Scientist: The target is a GCN5-related N-acetyltransferase from Gammaproteobacteria.

Target sequence: MEIRQATQNDLTSFFSYLNDHLSDNGDGETQLFQPMSKVESSVNAAMKSRFTAGINTEIFHQGWRRLWLAFDDNKKIVGHIDIRGHAENHTKHRVLLGMGVDRSVRRFGIGKQLINQMLEWVADEPLIEFIDLWVLSNNLAAQKLYISTGFQKCGEIKDMFKIDGKSLSYTVMSRATVIAHS

Starting minibinder: MTKSQYEQIEEEFAAKFGDDKRPAFRRILSFDPETGEVTPNFDDDDASDEESRQALEAIYMVQEAEQ

A model of the two together, with the target as the first chain:
């Protein structure tokens, strides 16, 4: 298994993987892991545009993003992690994390490996001091992963979403980088 | 953290989830009385959702206390 930063040549395969991954969101008795309705749980044109433009955008410029992909031995994408700038002005010292791991390789430590790969990249960026994320409060596996990689809970917004008849709370977690500790 | 702080968090956990959960609390959060370090232990691909919620709550109680 290999983890590496994505290039433009990876994006068609990535969107196929991401679309399949999102199809699990709230499917059957599976709990939501993204705050998307069943109907919304697919890759759309806006999402494609943000990834396509973002990974080639210079760091700290509007819309910038970096993406890492995990590949199985057959070169199939089985997981991803990305970081991006926050939407608000004056937040260059922080990044927002998103990630997913295919259900077939759950809890093999692939999530931790993806986070560690991103952390290695971030360690070389002296201006980035914090990594932030939002996670559905009922996504217990993701929260355990984030704790095991140094994230701390900052708060929870109760009933932040009402999606397909369910109320969902949203937890915010944060991690300081090496630079923020100095 | 001090031994007294660790014990206070255990008391709060037991009040919420029951005295029979104290062994689980101590397994989730090992305390070293010589260094004062609390080490979380997620040992469990097989944890139920309820066990996972209790583990997360214990860990979040420690994180909040250390702020």
């Amino acid at each position: 298994m290999e983890i590496r930063q994505a290039t433009q040549n990876d994006l068609t395969s990535f969107f196929s993987y991401l679309n399949d991954h999102l199809s699990d969101n709230g499917d059957g008795e599976t709990q939501l892991f993204q705050p998307m309705s069943k109907v919304e749980s697919s890759v759309n044109a806006a999402m494609k545009s943000r990834f396509t433009a973002g990974i080639n955008t210079e760091i700290f410029h509007q819309g910038w993003r970096r993406l890492w992909l995990a590949f199985d031995d057959n070169k199939k994408i089985v997981g991803h992690i990305d970081i991006r700038g926050h939407a608000e002005n004056h937040t260059k010292h922080r990044v927002l994390l998103g990630m997913g791991v295919d259900r077939s390789v759950r809890r093999f430590g692939i999530g931790k490996q993806l986070i560690n790969q991103m952390l290695e990249w971030v360690a070389d960026e002296p201006l980035i001091e914090f990594i932030d994320l939002w996670v559905l409060s009922n996504n217990l596996a993701a929260q355990k992963l984030y704790i095991s990689t140094g994230f701390q809970k900052c708060g929870e917004i109760k009933d932040m979403f009402k999606i397909d008849g369910k109320s969902l709370s949203y937890t915010v977690m944060s991690r300081a980088t090496v630079i923020a500790h100095s | 953290m001090t031994k007294s702080q660790y014990e206070q968090i255990e008391e709060e956990f037991a009040a919420k989830f029951g005295d029979d959960k104290r062994p689980a609390f101590r397994r989730i959060l090992s305390f070293d009385p010589e260094t004062g370090e609390v080490t979380p232990n997620f040992d469990d691909d097989d944890a139920s959702d309820e066990e996972s919620r209790q583990a997360l709550e214990a860990i979040y109680m420690v994180q909040e206390a250390e702020q």

Colleague: None of these binders has been made or tested; the structures and binding effects are all predictions.

Scientist: True or false: relative to the starting parent, the binder swap p.Leu56Trp would favor binding.

Colleague: False; it is predicted to strongly disfavor binding. Leu56, in the binder's third helix, rests against the target's Leu140, Gln143 and Lys144. With tryptophan, no reliable bound arrangement emerges, perhaps because the double ring is too bulky for that space.

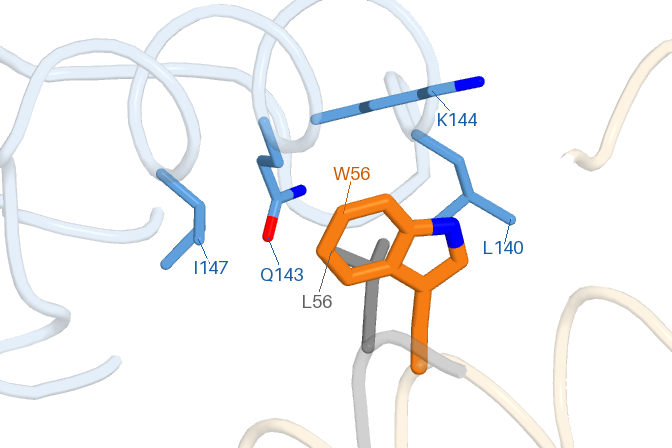
The binder swap p.Leu56Trp near target Leu140, Gln143, Lys144 and Ile147, with the old side chain gray, the new one orange and target residues blue. Only one of the repeated predictions is pictured each time, with dashes for its possible hydrogen bonds; some don't hold up in repeat predictions, and the text doesn't count them.

Scientist: Does the design with p.Glu12Thr and p.Ile59Val show enhanced predicted affinity over the parent?

Colleague: Yes, enhanced, and it becomes the parent. Position 12, in the first helix, makes no lasting target contact either way. In the third helix, the smaller Val59 keeps isoleucine's hydrophobic contact with target Ile147. Binder Leu29 now reaches Ile147 too, and binder Val38 gains a backbone hydrogen bond to target Lys112 and a contact with Ser148, while binder Phe42 leaves Lys144 and Ile147. Neither swap can be credited alone.

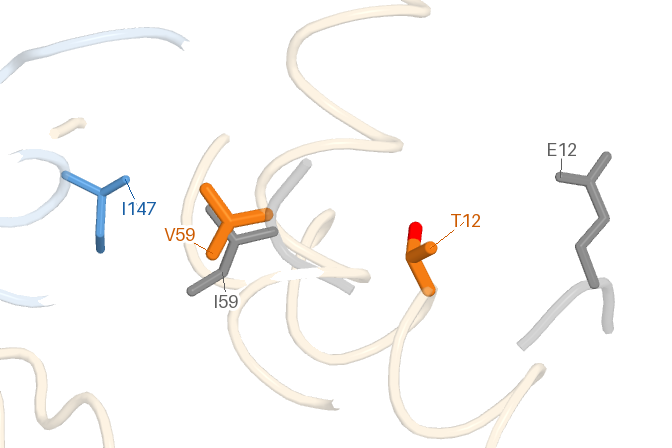
The swaps p.Ile59Val and p.Glu12Thr, with target Ile147.

Scientist: Choose one label for p.Glu37Lys: beneficial, detrimental or neutral.

Colleague: Detrimental, with a large predicted loss. Glu37, on the binder's second strand, grazes target Lys112. Lysine holds no steady contact, and neighboring Val38 loses target Ser148. Repulsion between the positive charges is a plausible cause.

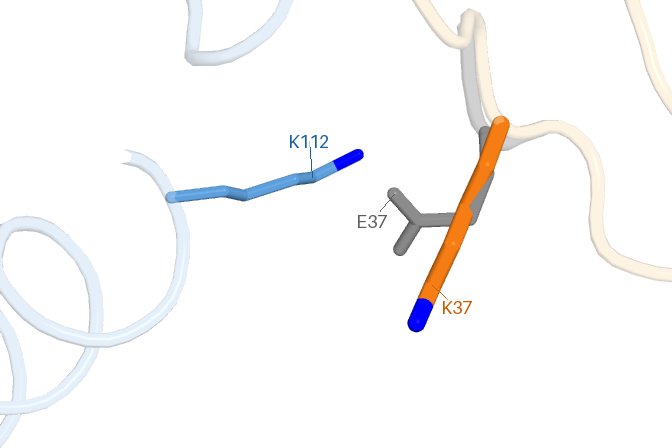
The swap p.Glu37Lys, with target Lys112.

Scientist: Should I expect p.Arg53Phe to boost binding?

Colleague: No, expect a steep decline. Arg53, in the third helix, lies against target Leu140, and with phenylalanine the model cannot place the binder confidently. A rigid ring may fit poorly where a flexible chain can adapt, even beside a hydrophobic partner.

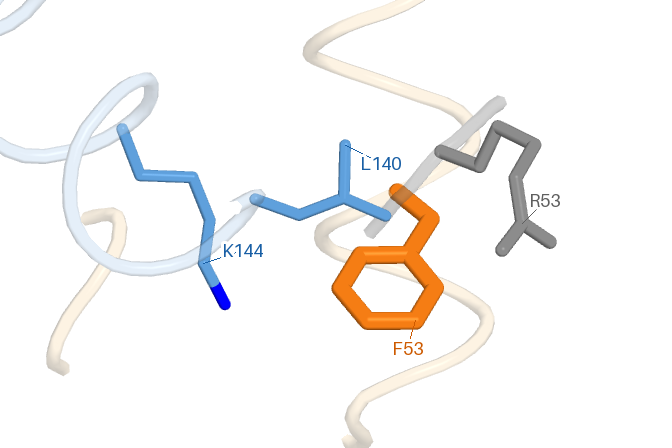
The swap p.Arg53Phe, with target Leu140 and Lys144.

Scientist: Does p.Tyr60Ile weaken predicted binding?

Colleague: Yes, severely. Tyr60, in the third helix, hydrogen-bonds to target Gln143 and contacts Ile147, Lys153 and Met173. Isoleucine has neither the hydroxyl nor the ring's reach, which probably explains why no dependable complex is found.

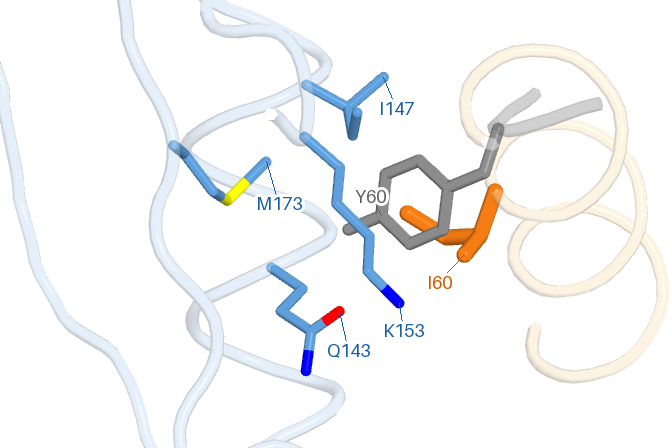
The swap p.Tyr60Ile, with target Gln143, Ile147, Lys153 and Met173.

Scientist: Which direction does binding move with p.Val38Phe plus p.Leu56Met?

Colleague: Sharply downward, in the prediction. The parent's Val38 ties the second strand to target Lys112 and Ser148, while Leu56 meets target Leu140, Gln143, Lys144 and Ile147. The variant has no trustworthy placement. Phenylalanine's bulk or methionine's longer, unbranched chain could be responsible; this design cannot separate them.

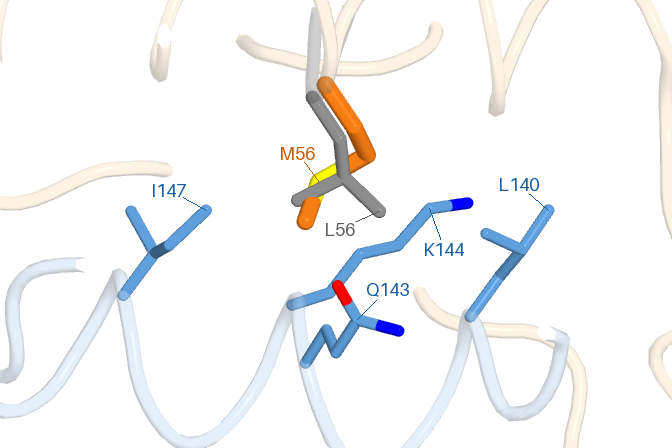
The swap p.Leu56Met, with target Leu140, Gln143, Lys144 and Ile147.

Scientist: True or false: p.Pro40His would favor binding over the parent.

Colleague: False; predicted binding is much poorer. Pro40, on the second strand, nestles against target Lys144 and Ser148. Histidine keeps Ser148 but trades Lys144 for Ile147. Binder Asp43 picks up target Arg107, but Leu29 loses target Ile147, and Val38 loses both Lys112 and Ser148. The larger ring seems to unseat the strand.

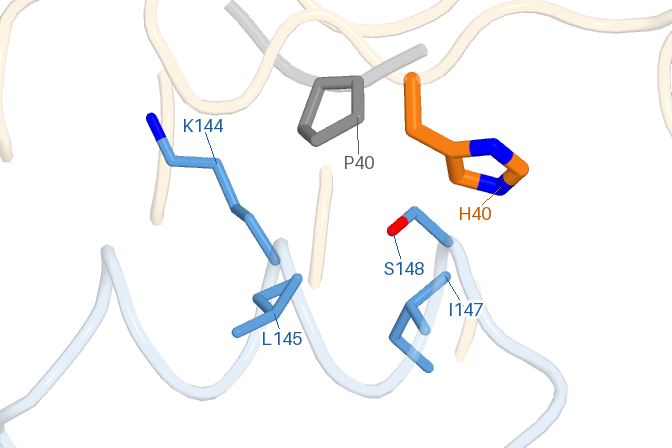
The swap p.Pro40His, with target Lys144, Leu145, Ile147 and Ser148.

Scientist: Does p.Ile28Val show enhanced predicted affinity?

Colleague: Yes, enhanced, so this design is the new parent. Position 28, in the second helix, only brushes target Lys144, whether it is isoleucine or the slightly smaller valine. The contacts don't explain the gain.

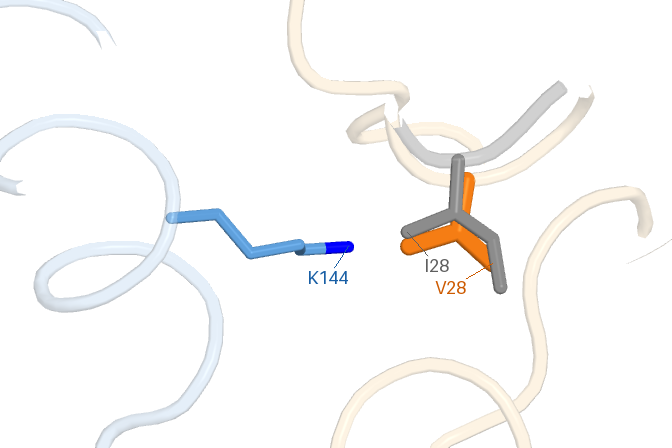
The swap p.Ile28Val, with target Lys144.

Scientist: Is p.Pro40Leu beneficial, detrimental or neutral?

Colleague: Strongly detrimental, as modelled. Leucine keeps proline's contacts with target Lys144 and Ser148 and adds Leu145, but binder Val38 loses Ser148 and binder Phe42 loses target Ala141. Proline's compact ring, which restrains the backbone, may be what holds those neighbors in place.

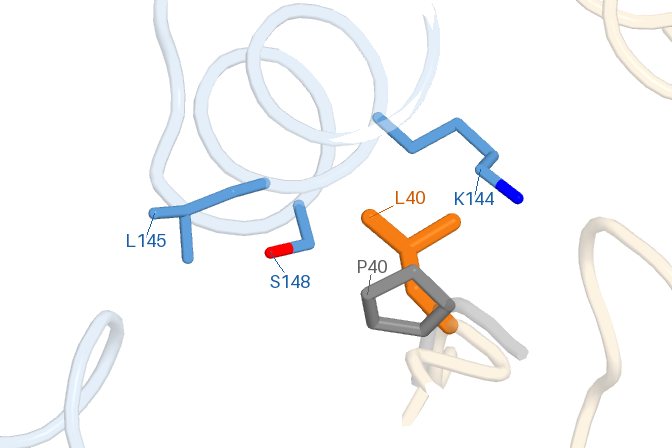
The swap p.Pro40Leu, with target Lys144, Leu145 and Ser148.

Scientist: Should I expect a boost from p.Pro40Tyr with p.Arg53Glu?

Colleague: No, expect a large decline. Glu53 still touches target Leu140, as arginine does, while Tyr40 keeps Ser148 and exchanges Lys144 for Ile147. The binder shifts: its Leu29 leaves Ile147, its Val38 leaves Ser148, and its Asn41 loses a backbone hydrogen bond to Lys144. That resembles the histidine result, though the charge reversal at 53 may contribute.

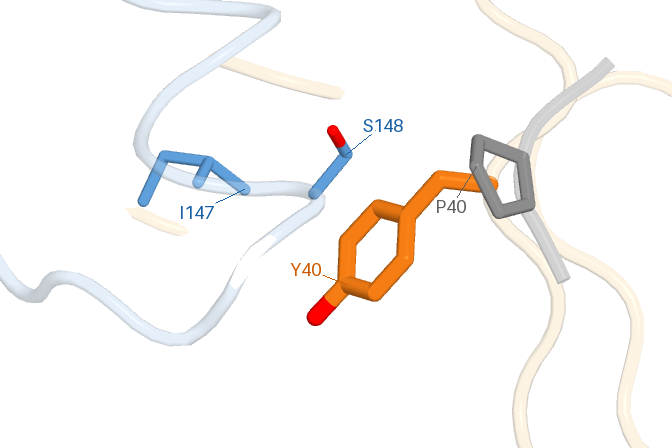
The swap p.Pro40Tyr, with target Ile147 and Ser148 and the old binder overlaid on the new pose.

Scientist: Does p.Leu56Gln weaken binding?

Colleague: Yes, greatly, according to the prediction, and no convincing docked structure remains. Glutamine is near leucine's size, but its polar amide probably suits the greasy surface of target Leu140 and Ile147 poorly.

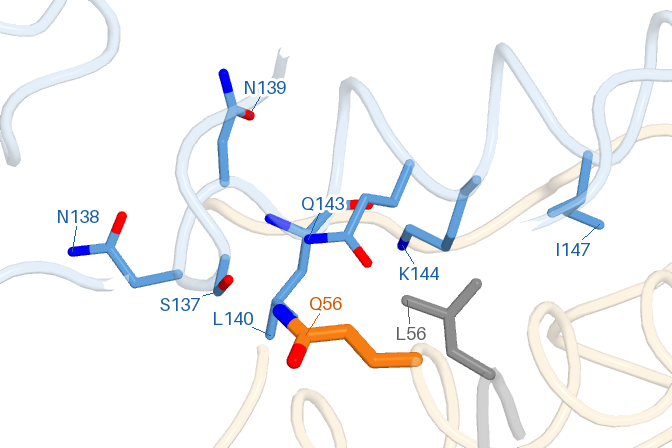
The swap p.Leu56Gln overlaid on the parent's pose, with target residues including Leu140, Gln143, Lys144 and Ile147.

Scientist: Which way does predicted binding move with p.Val28Tyr?

Colleague: Downward. Tyrosine loses valine's faint contact with target Lys144, and the binder repositions. Its Phe42 gains target Ile147, but Leu29, Val38 and Pro40 let go of target Ile147, Ser148 and Lys144, respectively. The big ring may act indirectly, by disturbing the binder's own packing.

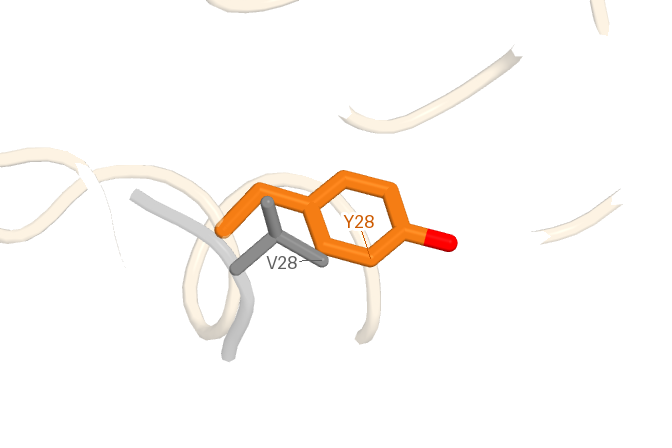
The swap p.Val28Tyr, with the old binder overlaid on the new pose and no target residue near enough to draw.

Scientist: True or false: p.Glu37Arg would favor binding.

Colleague: False; it is predicted to disfavor binding heavily. In this parent, Glu37 forms a salt bridge with target Lys112. Arginine merely skims that lysine, and binder Val38 again loses target Ser148. Both positive replacements fare badly, suggesting that the negative charge matters.

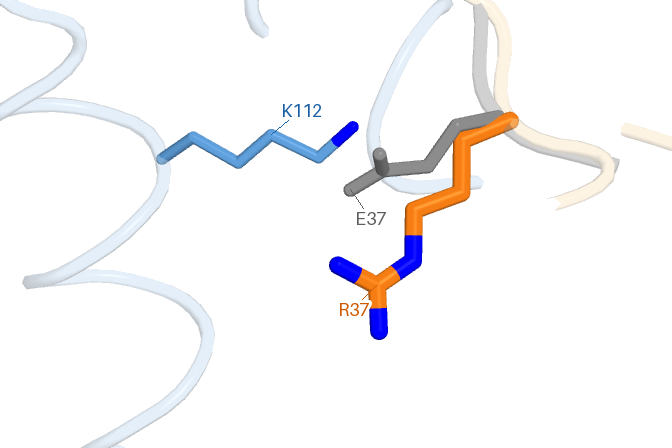
The swap p.Glu37Arg, with target Lys112.

Scientist: Do p.Ser52Thr and p.Tyr60Leu together enhance predicted affinity?

Colleague: No, it is greatly diminished, and the binder's placement becomes uncertain. Ser52, in the third helix, touches target Leu140 and hydrogen-bonds to Lys144; threonine retains a hydroxyl but adds a methyl. Leucine at 60 lacks the hydroxyl that bonds to target Gln143 and the ring that spans the nearby surface. The isoleucine result makes position 60 a suspect, but threonine's share is unknown.

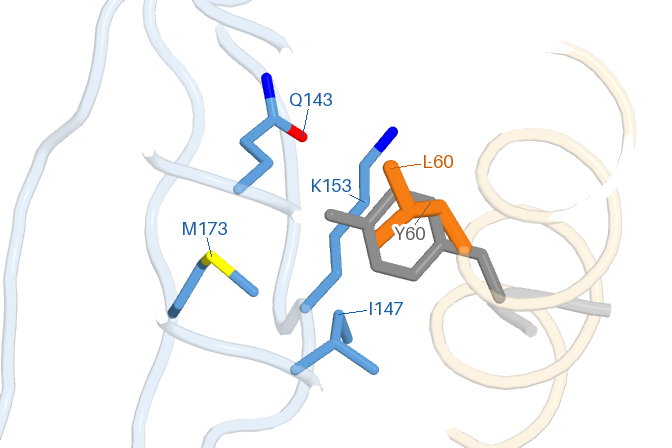
The swap p.Tyr60Leu, with target Gln143, Ile147, Lys153 and Met173.

Scientist: Which label fits p.Leu56Ile: beneficial, detrimental or neutral?

Colleague: Beneficial in the prediction, and it carries forward as the parent. Isoleucine keeps target Leu140, Lys144 and Ile147 while giving up Gln143. Binder Phe42 gains target Arg106, and binder Leu29 loses Ile147. With the same size and hydrophobicity as leucine, it may simply fit better by branching nearer the backbone.

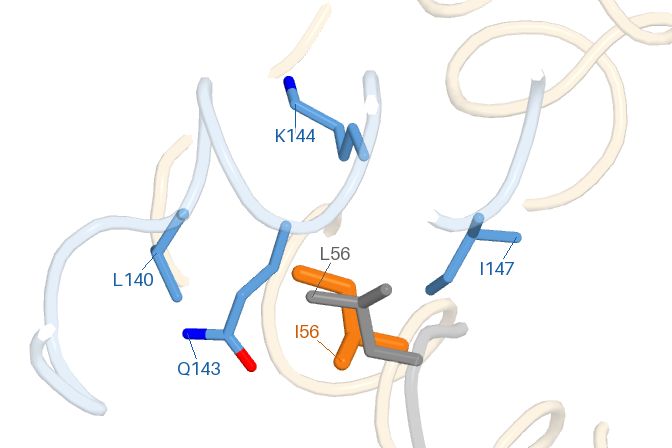
The swap p.Leu56Ile, with target Leu140, Gln143, Lys144 and Ile147.

Scientist: Should I expect p.Asn41Glu with p.Val59Phe to boost binding?

Colleague: No, expect a big drop. In the loop after the second strand, Asn41's backbone hydrogen bond to target Lys144 gives way to a glancing contact, despite glutamate's complementary charge. Phe59 still meets target Ile147, but binder Tyr60 loses target Met173 and binder Phe42 loses target Arg107. Either swap could be the cause.

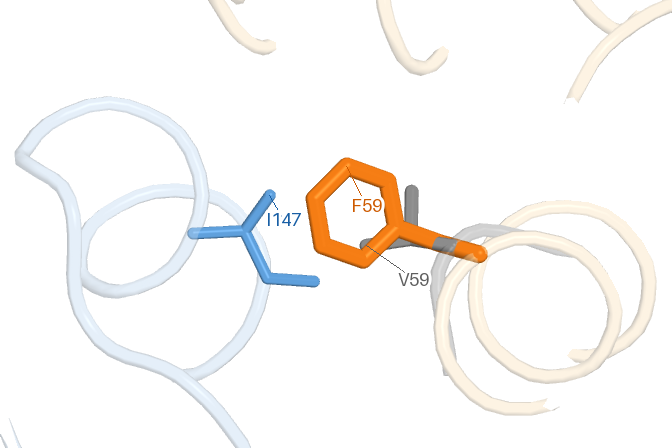
The swap p.Val59Phe, with target Ile147.

Scientist: Does combining p.Pro40Asp and p.Gln63Met weaken predicted binding?

Colleague: Yes, by a wide margin. Asp40 keeps proline's contacts and adds a hydrogen bond to target Ser148. Binder Asp45 gains a salt bridge to target Arg107, and binder Val28 replaces Leu29 against Lys144. However, Val38 loses target Lys112 and Ser148. In the third helix, Gln63 contacts target Gln152 and hydrogen-bonds to the backbone of Lys153, whereas methionine, lacking the amide, only grazes Gln152. The new polar contacts apparently cannot offset the losses, and neither swap can be singled out.

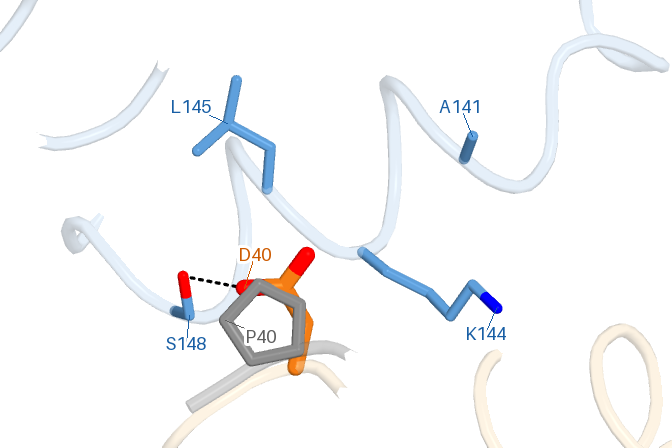
The swap p.Pro40Asp, with target Ala141, Lys144, Leu145 and Ser148.

Scientist: Which direction does binding move with p.Val59Tyr?

Colleague: Far downward, as predicted. Tyrosine touches target Ile147 just as valine does, so the contacts offer no explanation. Together with the phenylalanine design, it hints that an aromatic ring is too large here.

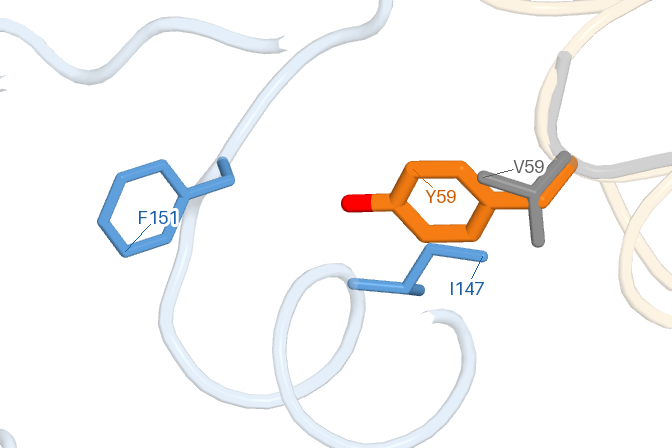
The swap p.Val59Tyr, with target Ile147 and Phe151.

Scientist: Which design is best overall?

Colleague: The one carrying p.Glu12Thr, p.Ile28Val, p.Leu56Ile and p.Ile59Val. It is predicted to bind far better than the start, with a confidently modelled interface.

Final sequence: MTKSQYEQIEETFAAKFGDDKRPAFRRVLSFDPETGEVTPNFDDDDASDEESRQAIEAVYMVQEAEQ

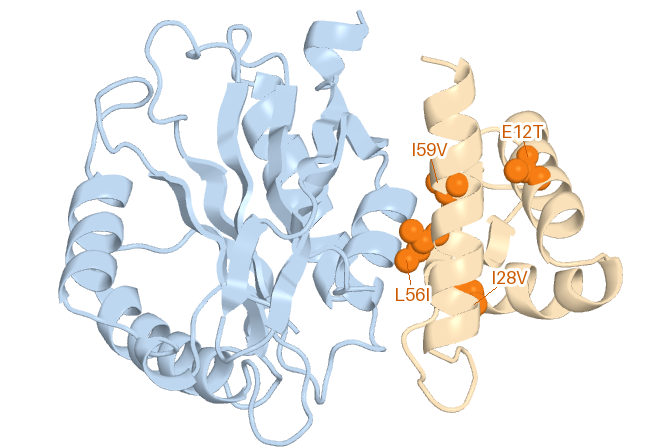
The whole final complex, with the target pale blue, the binder pale orange and side chains that differ from the start as orange spheres.

Scientist: What does this target want from a binder?

Colleague: The predictions favor a close fit along the target helix from Leu140 to Ser148. On the binder's third helix, they favor branched aliphatic side chains against Leu140 and Ile147: isoleucine at 56 and valine at 59. Tyr60 supplies both a broad ring and a hydrogen bond to target Gln143, and Arg53 is preferred over phenylalanine beside Leu140. The best design also retains hydrogen bonds from Ser52 to target Lys144 and from Gln63 to the Lys153 backbone, though neither position is varied alone.

On the second strand, the predictions favor negative Glu37 opposite target Lys112 and compact Pro40 against Lys144 and Ser148. Backbone hydrogen bonds from binder Val38 and Asn41 help frame that region, and Val38's contact with Ser148 disappears in many weaker designs. Valine is also favored at the peripheral position 28.

They disfavor positive charge at 37, large rings at 28, 53, 56 and 59, a polar amide at 56, an aliphatic replacement for Tyr60, and every tried substitute for Pro40. Here, the predicted gains come with side chains of the same size or smaller.